Substitutions in a minibinder designed against a Blautia 8-oxo-dGTP diphosphatase

Target, 8-oxo-dGTP diphosphatase from Blautia (possibly a single domain): MTELWDLYDKFRQKTGRFHERGKPVPEGYLHIIIHVWIRDREGRYLMSQRHPKKSFPLMWECTGGAVIAGEDSLTGAMREVKEELGVTLDRDKGVLFKSECQESHKVFYDVWLFQYDQEGPLVLQPEEVVAARWMNENEIRKCAREGCLMPMLNYYEDVFSYEKTLV

Starting minibinder: MTPREIAKETIRARRAAGKPGASFEAYFDIYDELRARGDLSNKEANAIVKAIVELADSGEASDGEDLQ

Predicted complex (target, then binder):
Amino acid sequence: MTELWDLYDKFRQKTGRFHERGKPVPEGYLHIIIHVWIRDREGRYLMSQRHPKKSFPLMWECTGGAVIAGEDSLTGAMREVKEELGVTLDRDKGVLFKSECQESHKVFYDVWLFQYDQEGPLVLQPEEVVAARWMNENEIRKCAREGCLMPMLNYYEDVFSYEKTLV
Amino acid sequence: MTPREIAKETIRARRAAGKPGASFEAYFDIYDELRARGDLSNKEANAIVKAIVELADSGEASDGEDLQ
């Protein structure tokens, strides 16, 4: 079954056009990509390690993916986390930390931050994630310095600085 | 060559080939292309993609602009 995306215009309005994953996004259209940062009450972040068969094998990242047809960004963020880590996030514990329209990249790039304290074992998606770990800020910085953090997460220090809205 | 020098060459080559040089989707393709060369480790390929992201964030690698 082919994954479909809703296509948006630059004003973030659904155009009614659907796009098949794996094909070039047509000029003038965008889709939504999400990253999901998950922080516990101890100030640690739930990081996942990419499967060795994926691009950027074994690199560490937050959960990410594309918003699929028929869902909004928040729903997509929660779905990706459930699929990859087996975690059901509480929608009332999430904030949209950052949203950027990157027309040259044909994406709306949404970064979510959720409060979540792990209650039981994670259930990792075996073809996507080989490990998951709660990392504090210094561990993530070390990962970045050692070349083990996904390079698209270059904004990670801004996440650490975002304190006021999580309850 | 430094990761930044390789990053600029990579963007230029992809642009000349009509490919996205610094888009979100391009980063995954670029990583795979770098590793397919056979002479770069995971860390080296990652450092080059990191340099590409940094160039894009600074505006030096945005589509339609030449690299200096």
């Amino acid at each position: 079954m082919t994954e479909l995306w809703d296509l948006y215009d630059k004003f973030r309005q659904k155009t009614g056009r659907f796009h098949e994953r794996g094909k070039p996004v047509p000029e003038g259209y965008l889709h939504i990509i999400i990253h999901v940062w998950i922080r516990d009450r101890e100030g640690r972040y739930l990081m996942s390690q990419r499967h060795p068969k994926k691009s950027f094998p074994l690199m560490w990242e937050c959960t990410g993916g594309a918003v699929i047809a028929g869902e909004d960004s928040l729903t997509g963020a929660m779905r990706e986390v459930k699929e990859e880590l087996g975690v059901t996030l509480d929608r009332d514990k999430g904030v949209l930390f950052k949203s950027e329209c990157q027309e040259s990249h044909k994406v709306f790039y949404d970064v979510w931050l959720f409060q979540y304290d792990q209650e039981g074992p994670l259930v990792l998606q075996p073809e996507e994630v080989v490990a998951a770990r709660w990392m504090n800020e210094n561990e993530i910085r070390k990962c970045a310095r050692e070349g083990c953090l996904m390079p698209m997460l270059n904004y990670y220090e801004d996440v650490f600085s975002y304190e006021k809205t999580l309850v | 060559m430094t990761p930044r020098e390789i990053a600029k060459e990579t963007i230029r080559a992809r642009r000349a080939a009509g490919k996205p040089g610094a888009s979100f989707e391009a980063y995954f393709d670029i990583y795979d292309e770098l590793r397919a060369r056979g002479d770069l480790s995971n860390k080296e390929a990652n450092a080059i993609v990191k340099a590409i992201v940094e160039l894009a964030d600074s505006g030096e690698a945005s589509d339609g602009e030449d690299l200096q």

All structures and all changes in binding were computed, and none was checked by experiment.

The first variant was Asp32Glu + Asp63Phe. Binder Asp32, in helix 2, hydrogen-bonded to target Ser55, while loop residue Asp63 only grazed target Ser104. The pair was predicted to be deleterious. Glu32 kept the bond, but Phe63 found no steady partner and binder Phe28 lost its backbone hydrogen bond to Ser55. The longer acid may have shifted the helix, although neither substitution was tested alone.

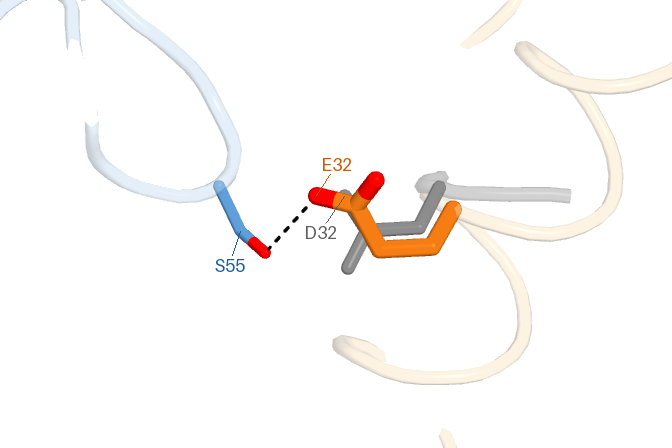
Asp32Glu beside target Ser55, with the old side chain in gray, the new one in orange and target residues in blue. Throughout, dashed lines are the polar contacts of just the one model drawn; the discussion ignores those that don't recur across predictions.

Val53Arg + Asp63Leu, also made on the starting design, replaced a helix 3 valine lying against target Asn154 and the same peripheral aspartate. This variant was far inferior by the score. No reliable bound structure emerged; a long, charged arginine may have fitted poorly where the compact valine had been.

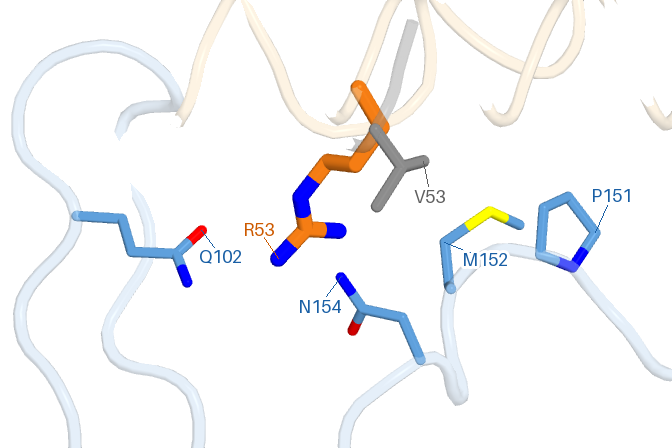
Val53Arg with target Gln102, Pro151, Met152 and Asn154.

Val49Phe enlarged a helix 3 residue that rested on target Phe56 and Pro151. The substitution was predicted to be strongly deleterious. The complex could not be modelled with confidence, which suggested too little room for an aromatic ring.

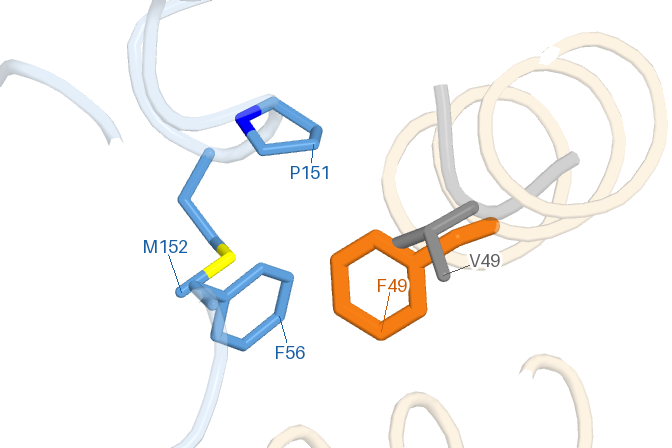
Val49Phe with target Phe56, Pro151 and Met152.

Ser23His + Asp63Glu altered two binder loop positions, the first touching target His105 and the second at the edge of Ser104. The result was inferior by the score. His23 added a hydrogen bond to His105 and some packing appeared elsewhere, while Glu63 made no lasting contact. The binder's backbone bonds from Ala22 to His105 and from Phe28 to Ser55 were lost, perhaps outweighing the gains.

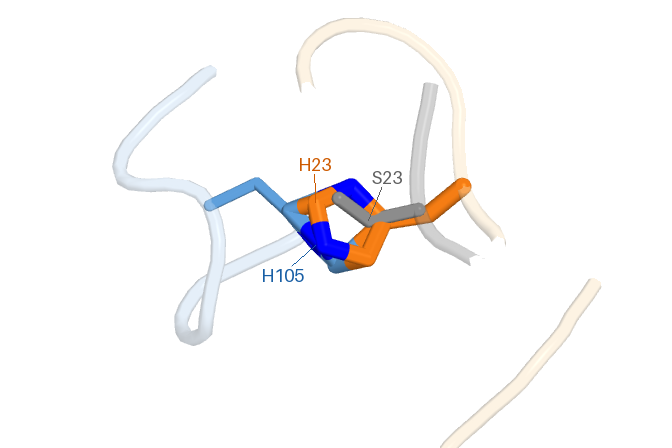
Ser23His beside target His105, with the old binder superposed on the new pose.

Glu25Arg + Asp32Gln replaced two helix 2 acids that hydrogen-bonded to target His31 and Ser55, respectively. A strongly deleterious effect was predicted. The binder had no dependable placement, possibly because reversing one charge and removing another disrupted both polar anchors.

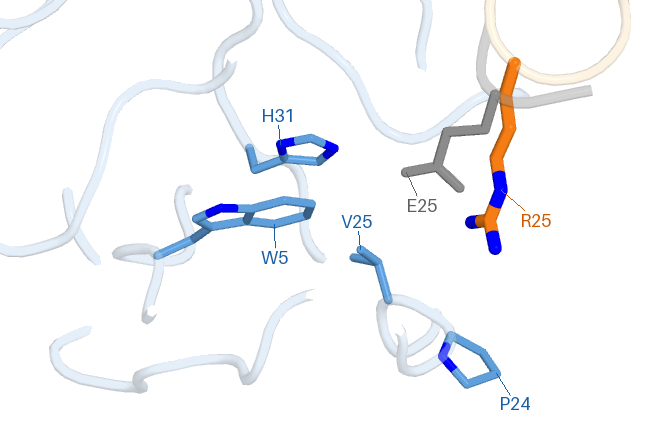
Glu25Arg with target Trp5, Pro24, Val25 and His31.

Phe28Ala + Tyr31Glu removed two aromatic rings from helix 2. Phe28 had nestled among target Ser55, Phe56, Met150 and Met152, and Tyr31 had covered Phe56 and Pro57. By the score, the variant was far inferior. Its binding mode was unresolved, as might follow from stripping nonpolar surface and setting a charge against a hydrophobic patch.

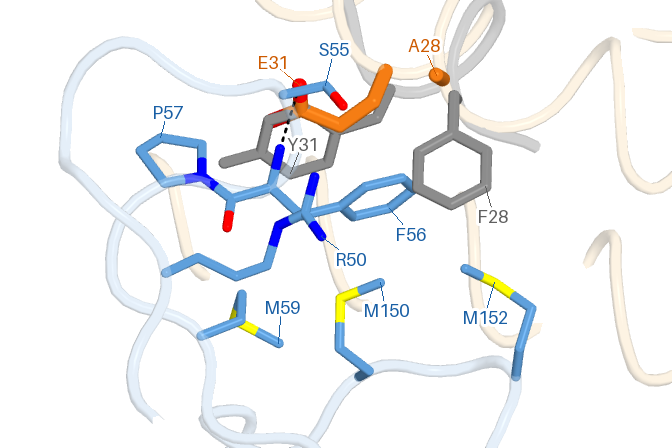
Phe28Ala and Tyr31Glu with target Ser55, Phe56, Pro57, Met150 and Met152.

Lys50Phe exchanged a helix 3 lysine that lay on target Pro151. It was predicted to be neutral and was not retained. The ring touched Pro151 and target Asn154, and binder Asn42 and Asn46 gained hydrogen bonds to the target backbone. These additions brought no evident advantage, but the positive charge appeared dispensable.

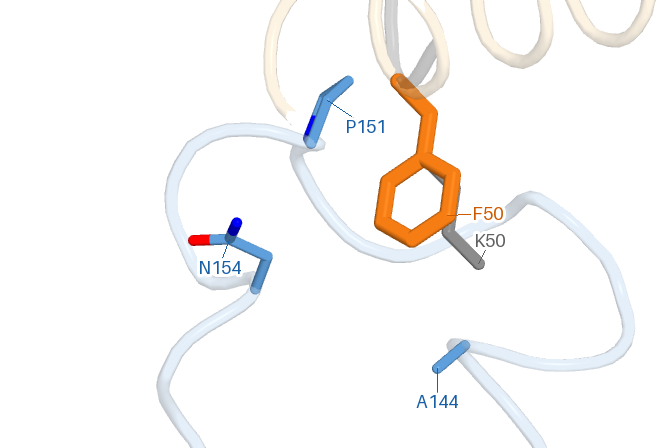
Lys50Phe with target Ala144, Pro151 and Asn154.

Ser23Pro + Phe28Leu changed the binder serine next to target His105 and the phenylalanine bridging Phe56 and the two methionines. The combination was predicted to be highly deleterious. No trustworthy complex was obtained. Leucine may have underfilled the ring's site, or proline may have distorted the loop preceding helix 2.

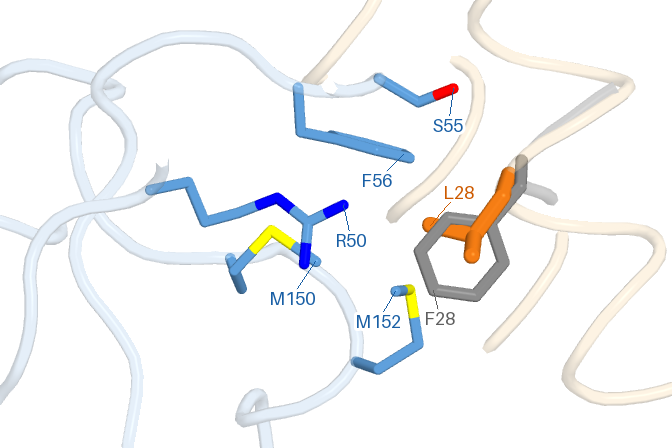
Phe28Leu with target Arg50, Ser55, Phe56, Met150 and Met152.

In Lys50Val + Asp57His, the lysine on target Pro151 was replaced along with a helix 3 aspartate hydrogen-bonded to target Asn154. This design proved far inferior by the score. Val50 still reached Pro151, but His57 hardly met Asn154, and binder Glu25, Phe28 and Asn46 lost hydrogen bonds to the target. Such scattered losses suggested that the whole binder had shifted.

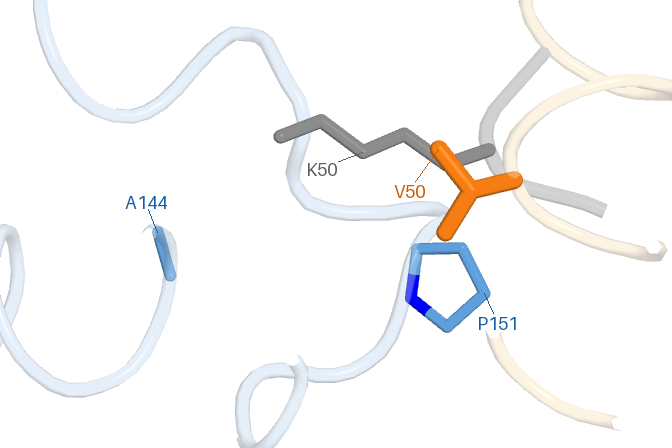
Lys50Val with target Ala144 and Pro151.

Asn46Ala + Asp57Leu removed two polar groups from helix 3. Asn46 had touched target Met59 and Pro151 and bonded to the Gly147 backbone, and Asp57 had bonded to Asn154. The net effect was predicted to be neutral, and the starting design remained the best so far. Ala46 lay against target Phe56 and Met59, and Leu57 against Asn154. Nonpolar packing may have offset the missing hydrogen bonds, including those from the backbones of binder Ala22 and Phe28.

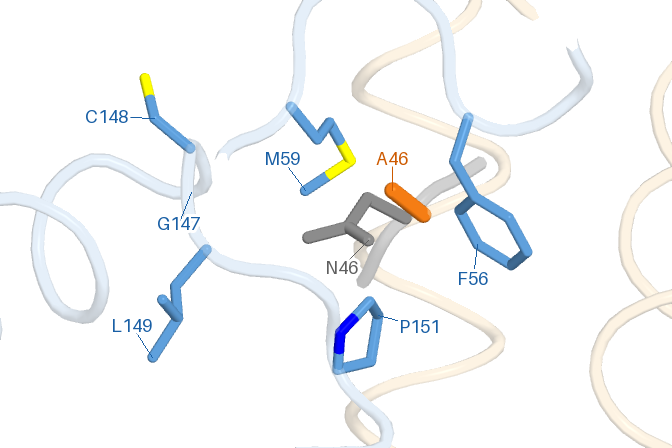
Asn46Ala with target Phe56, Met59, Gly147 and Pro151.

Phe24Tyr + Tyr31Phe added a hydroxyl to one helix 2 ring, which contacted target Ile33 and Met152, and took one from another, which covered Phe56 and Pro57. The exchange was predicted to be beneficial and became the best design so far. Tyr24 additionally reached target Val107 and Tyr109 and formed a backbone-to-backbone hydrogen bond with His105, while Phe31 kept the earlier contacts. Fuller packing at position 24 was a plausible cause, though a more hydrophobic ring at 31 may also have contributed.

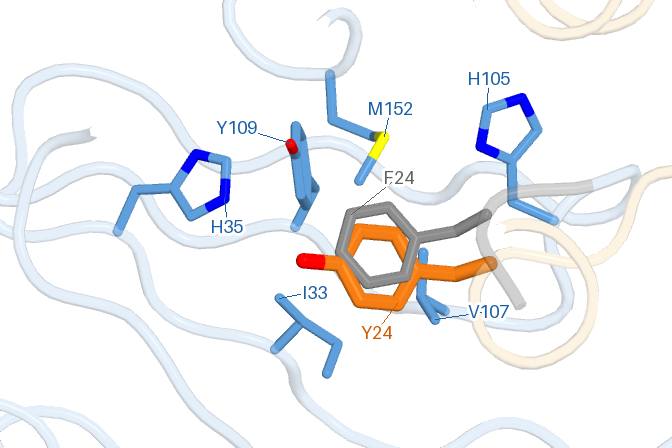
Phe24Tyr with target Ile33, His35, His105, Val107, Tyr109 and Met152.

Glu25Leu, made on this new background, removed the acid that lay against target His31 and hydrogen-bonded to it. The variant was inferior by the score. Leu25 touched target Trp5 instead, and that nonpolar contact apparently did not compensate for losing the histidine.

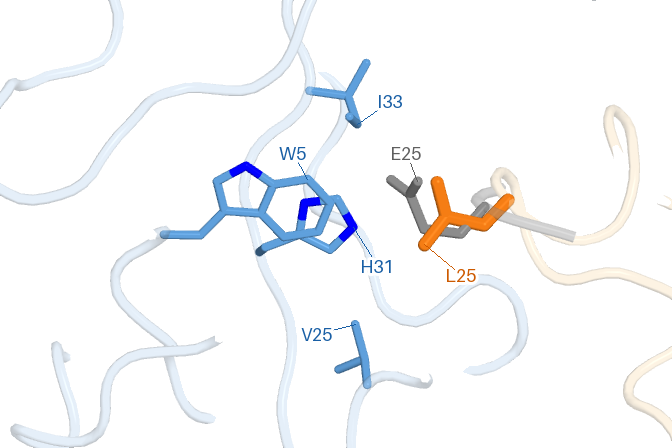
Glu25Leu with target Trp5, Val25, His31 and Ile33.

Val49Ala + Lys50Arg changed adjacent helix 3 residues, both touching target Pro151 and the valine also touching Phe56. The prediction was strongly deleterious. Arg50 preserved its contact, whereas Ala49 reached only Phe56. Together with Val49Phe, this suggested a close size requirement at position 49, although the arginine could not be excluded as a cause.

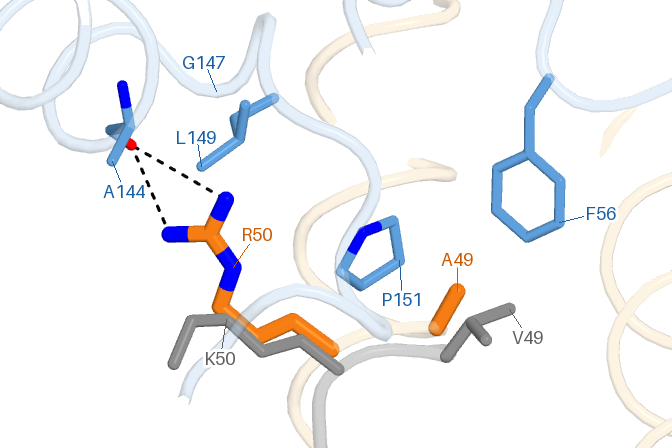
Val49Ala and Lys50Arg with target Phe56, Gly147, Leu149 and Pro151.

Tyr27Phe deleted a helix 2 hydroxyl. In the best design so far, this tyrosine hydrogen-bonded to target His105 and leaned on both His105 and Met152. The substitution was predicted to be beneficial and was carried forward. Phe27 retained both packing partners, and binder Asp57 gained a hydrogen bond to target Gln102. The hydroxyl's bond may not have repaid the cost of removing it from water.

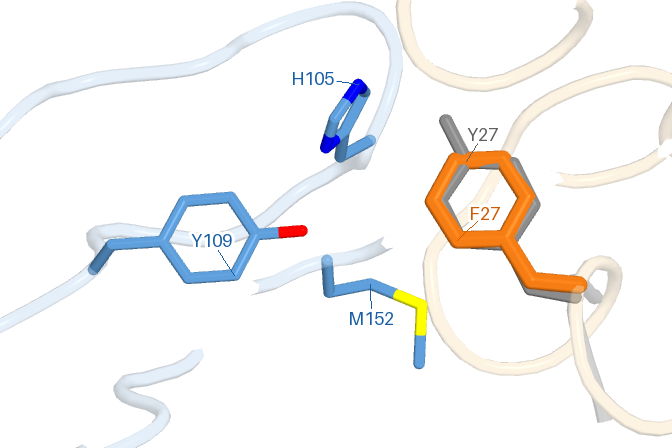
Tyr27Phe with target His105, Tyr109 and Met152.

Ala22Thr + Val53Ile enlarged a loop alanine that skimmed target Ser104 and His105, and the helix 3 valine, which now rested on Met152. Superior by the score, this variant became the best design so far. Thr22 hydrogen-bonded to the Ser104 backbone, and Ile53 spanned target Pro151 and Met152. Either gain could have outweighed the loss of binder Ala56's contact with His105 and Asp57's bond to Gln102.

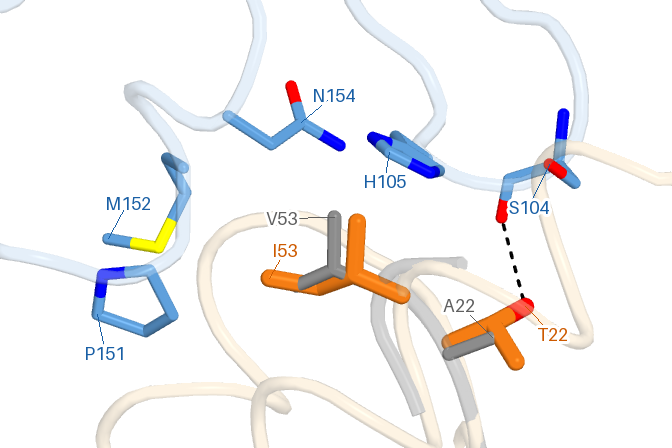
Ala22Thr and Val53Ile with target Ser104, His105, Pro151, Met152 and Asn154.

Phe27Met + Asp32Ser replaced the binder ring on target His105 and Met152 and the aspartate that touched and bonded to Ser55. These changes were predicted to be deleterious. Ser32 kept the hydrogen bond but not the packing, and Met27 only brushed target Phe56, His105 and Met152. Despite a few new contacts elsewhere, the flexible methionine seemed a poor substitute for a flat ring, and the lost charge may also have mattered.

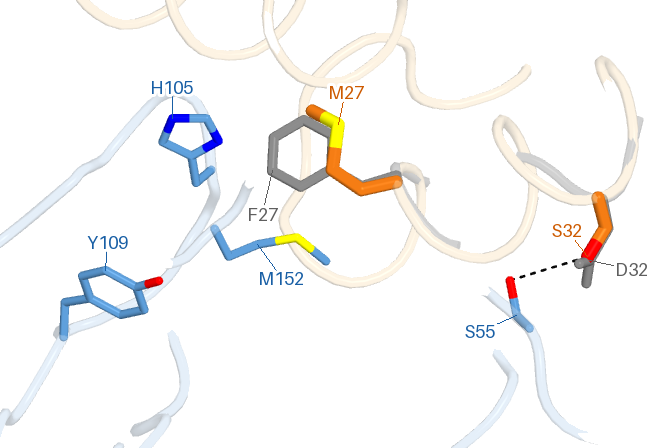
Phe27Met and Asp32Ser with target Ser55, His105, Tyr109 and Met152.

Ser41Thr + Glu44Gln altered a loop residue and a helix 3 residue, neither in steady contact with the target. The pair was predicted to be neutral and was not kept. The new side chains also stayed clear of the target, which probably explained the lack of effect.

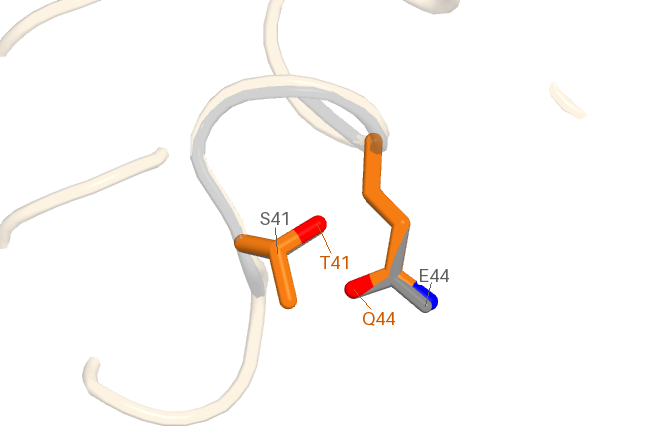
Ser41Thr and Glu44Gln, with no target residue near enough to be drawn.

Asp32Glu + Ile53Ala lengthened the acid bonded to target Ser55 and shortened the side chain covering Pro151 and Met152. The score placed this variant far below the best design so far. Glu32 touched Ser55 without bonding to it, and Ala53 left both of its partners and merely grazed target His105. Lost hydrophobic packing probably compounded the missing bond.

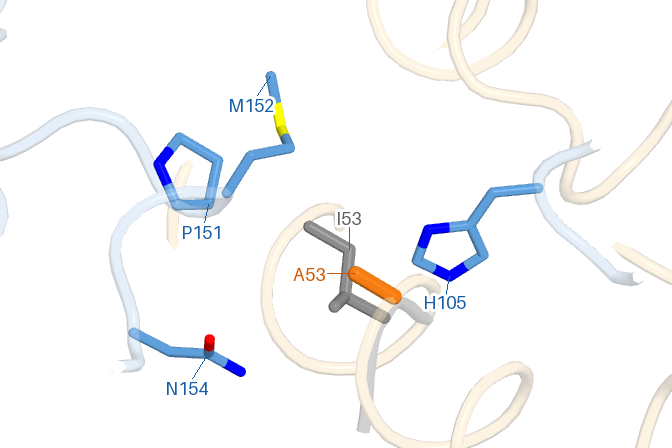
Ile53Ala with target His105, Pro151, Met152 and Asn154.

The best design overall carried Ala22Thr + Phe24Tyr + Tyr27Phe + Tyr31Phe + Val53Ile. It was far superior to the start by the score, and its interface was modelled with confidence.

Final minibinder: MTPREIAKETIRARRAAGKPGTSYEAFFDIFDELRARGDLSNKEANAIVKAIIELADSGEASDGEDLQ

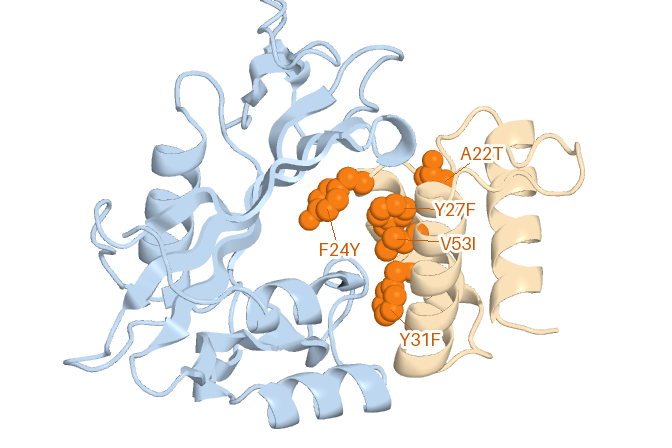
The final complex, with the target in pale blue, the binder in pale orange and side chains that differ from the start as orange spheres.

Overall, the predictions favored closely fitted nonpolar side chains over target Phe56, Pro57, Met150, Pro151 and Met152. Helix 2 supplied four rings: Tyr24, extending to target Ile33, Val107 and Tyr109, and phenylalanines at 27, 28 and 31. Helix 3 supplied the branched side chains of Val49 and Ile53. Around this core, the favored design kept binder Glu25 at target His31 and Asp32 at Ser55, and added Thr22 at the Ser104 backbone. Binder positions 41 and 44 tolerated conservative changes, position 50 accepted phenylalanine, and positions 46 and 57 accepted alanine and leucine together.

The predictions argued against a ring at binder position 49 and against removing the acid at 25. With less certainty, because the substitutions came in pairs, they also disfavored nonaromatic residues at 27, 28 or 31, alanine at 49 or 53, arginine at 53, and replacement of Asp32.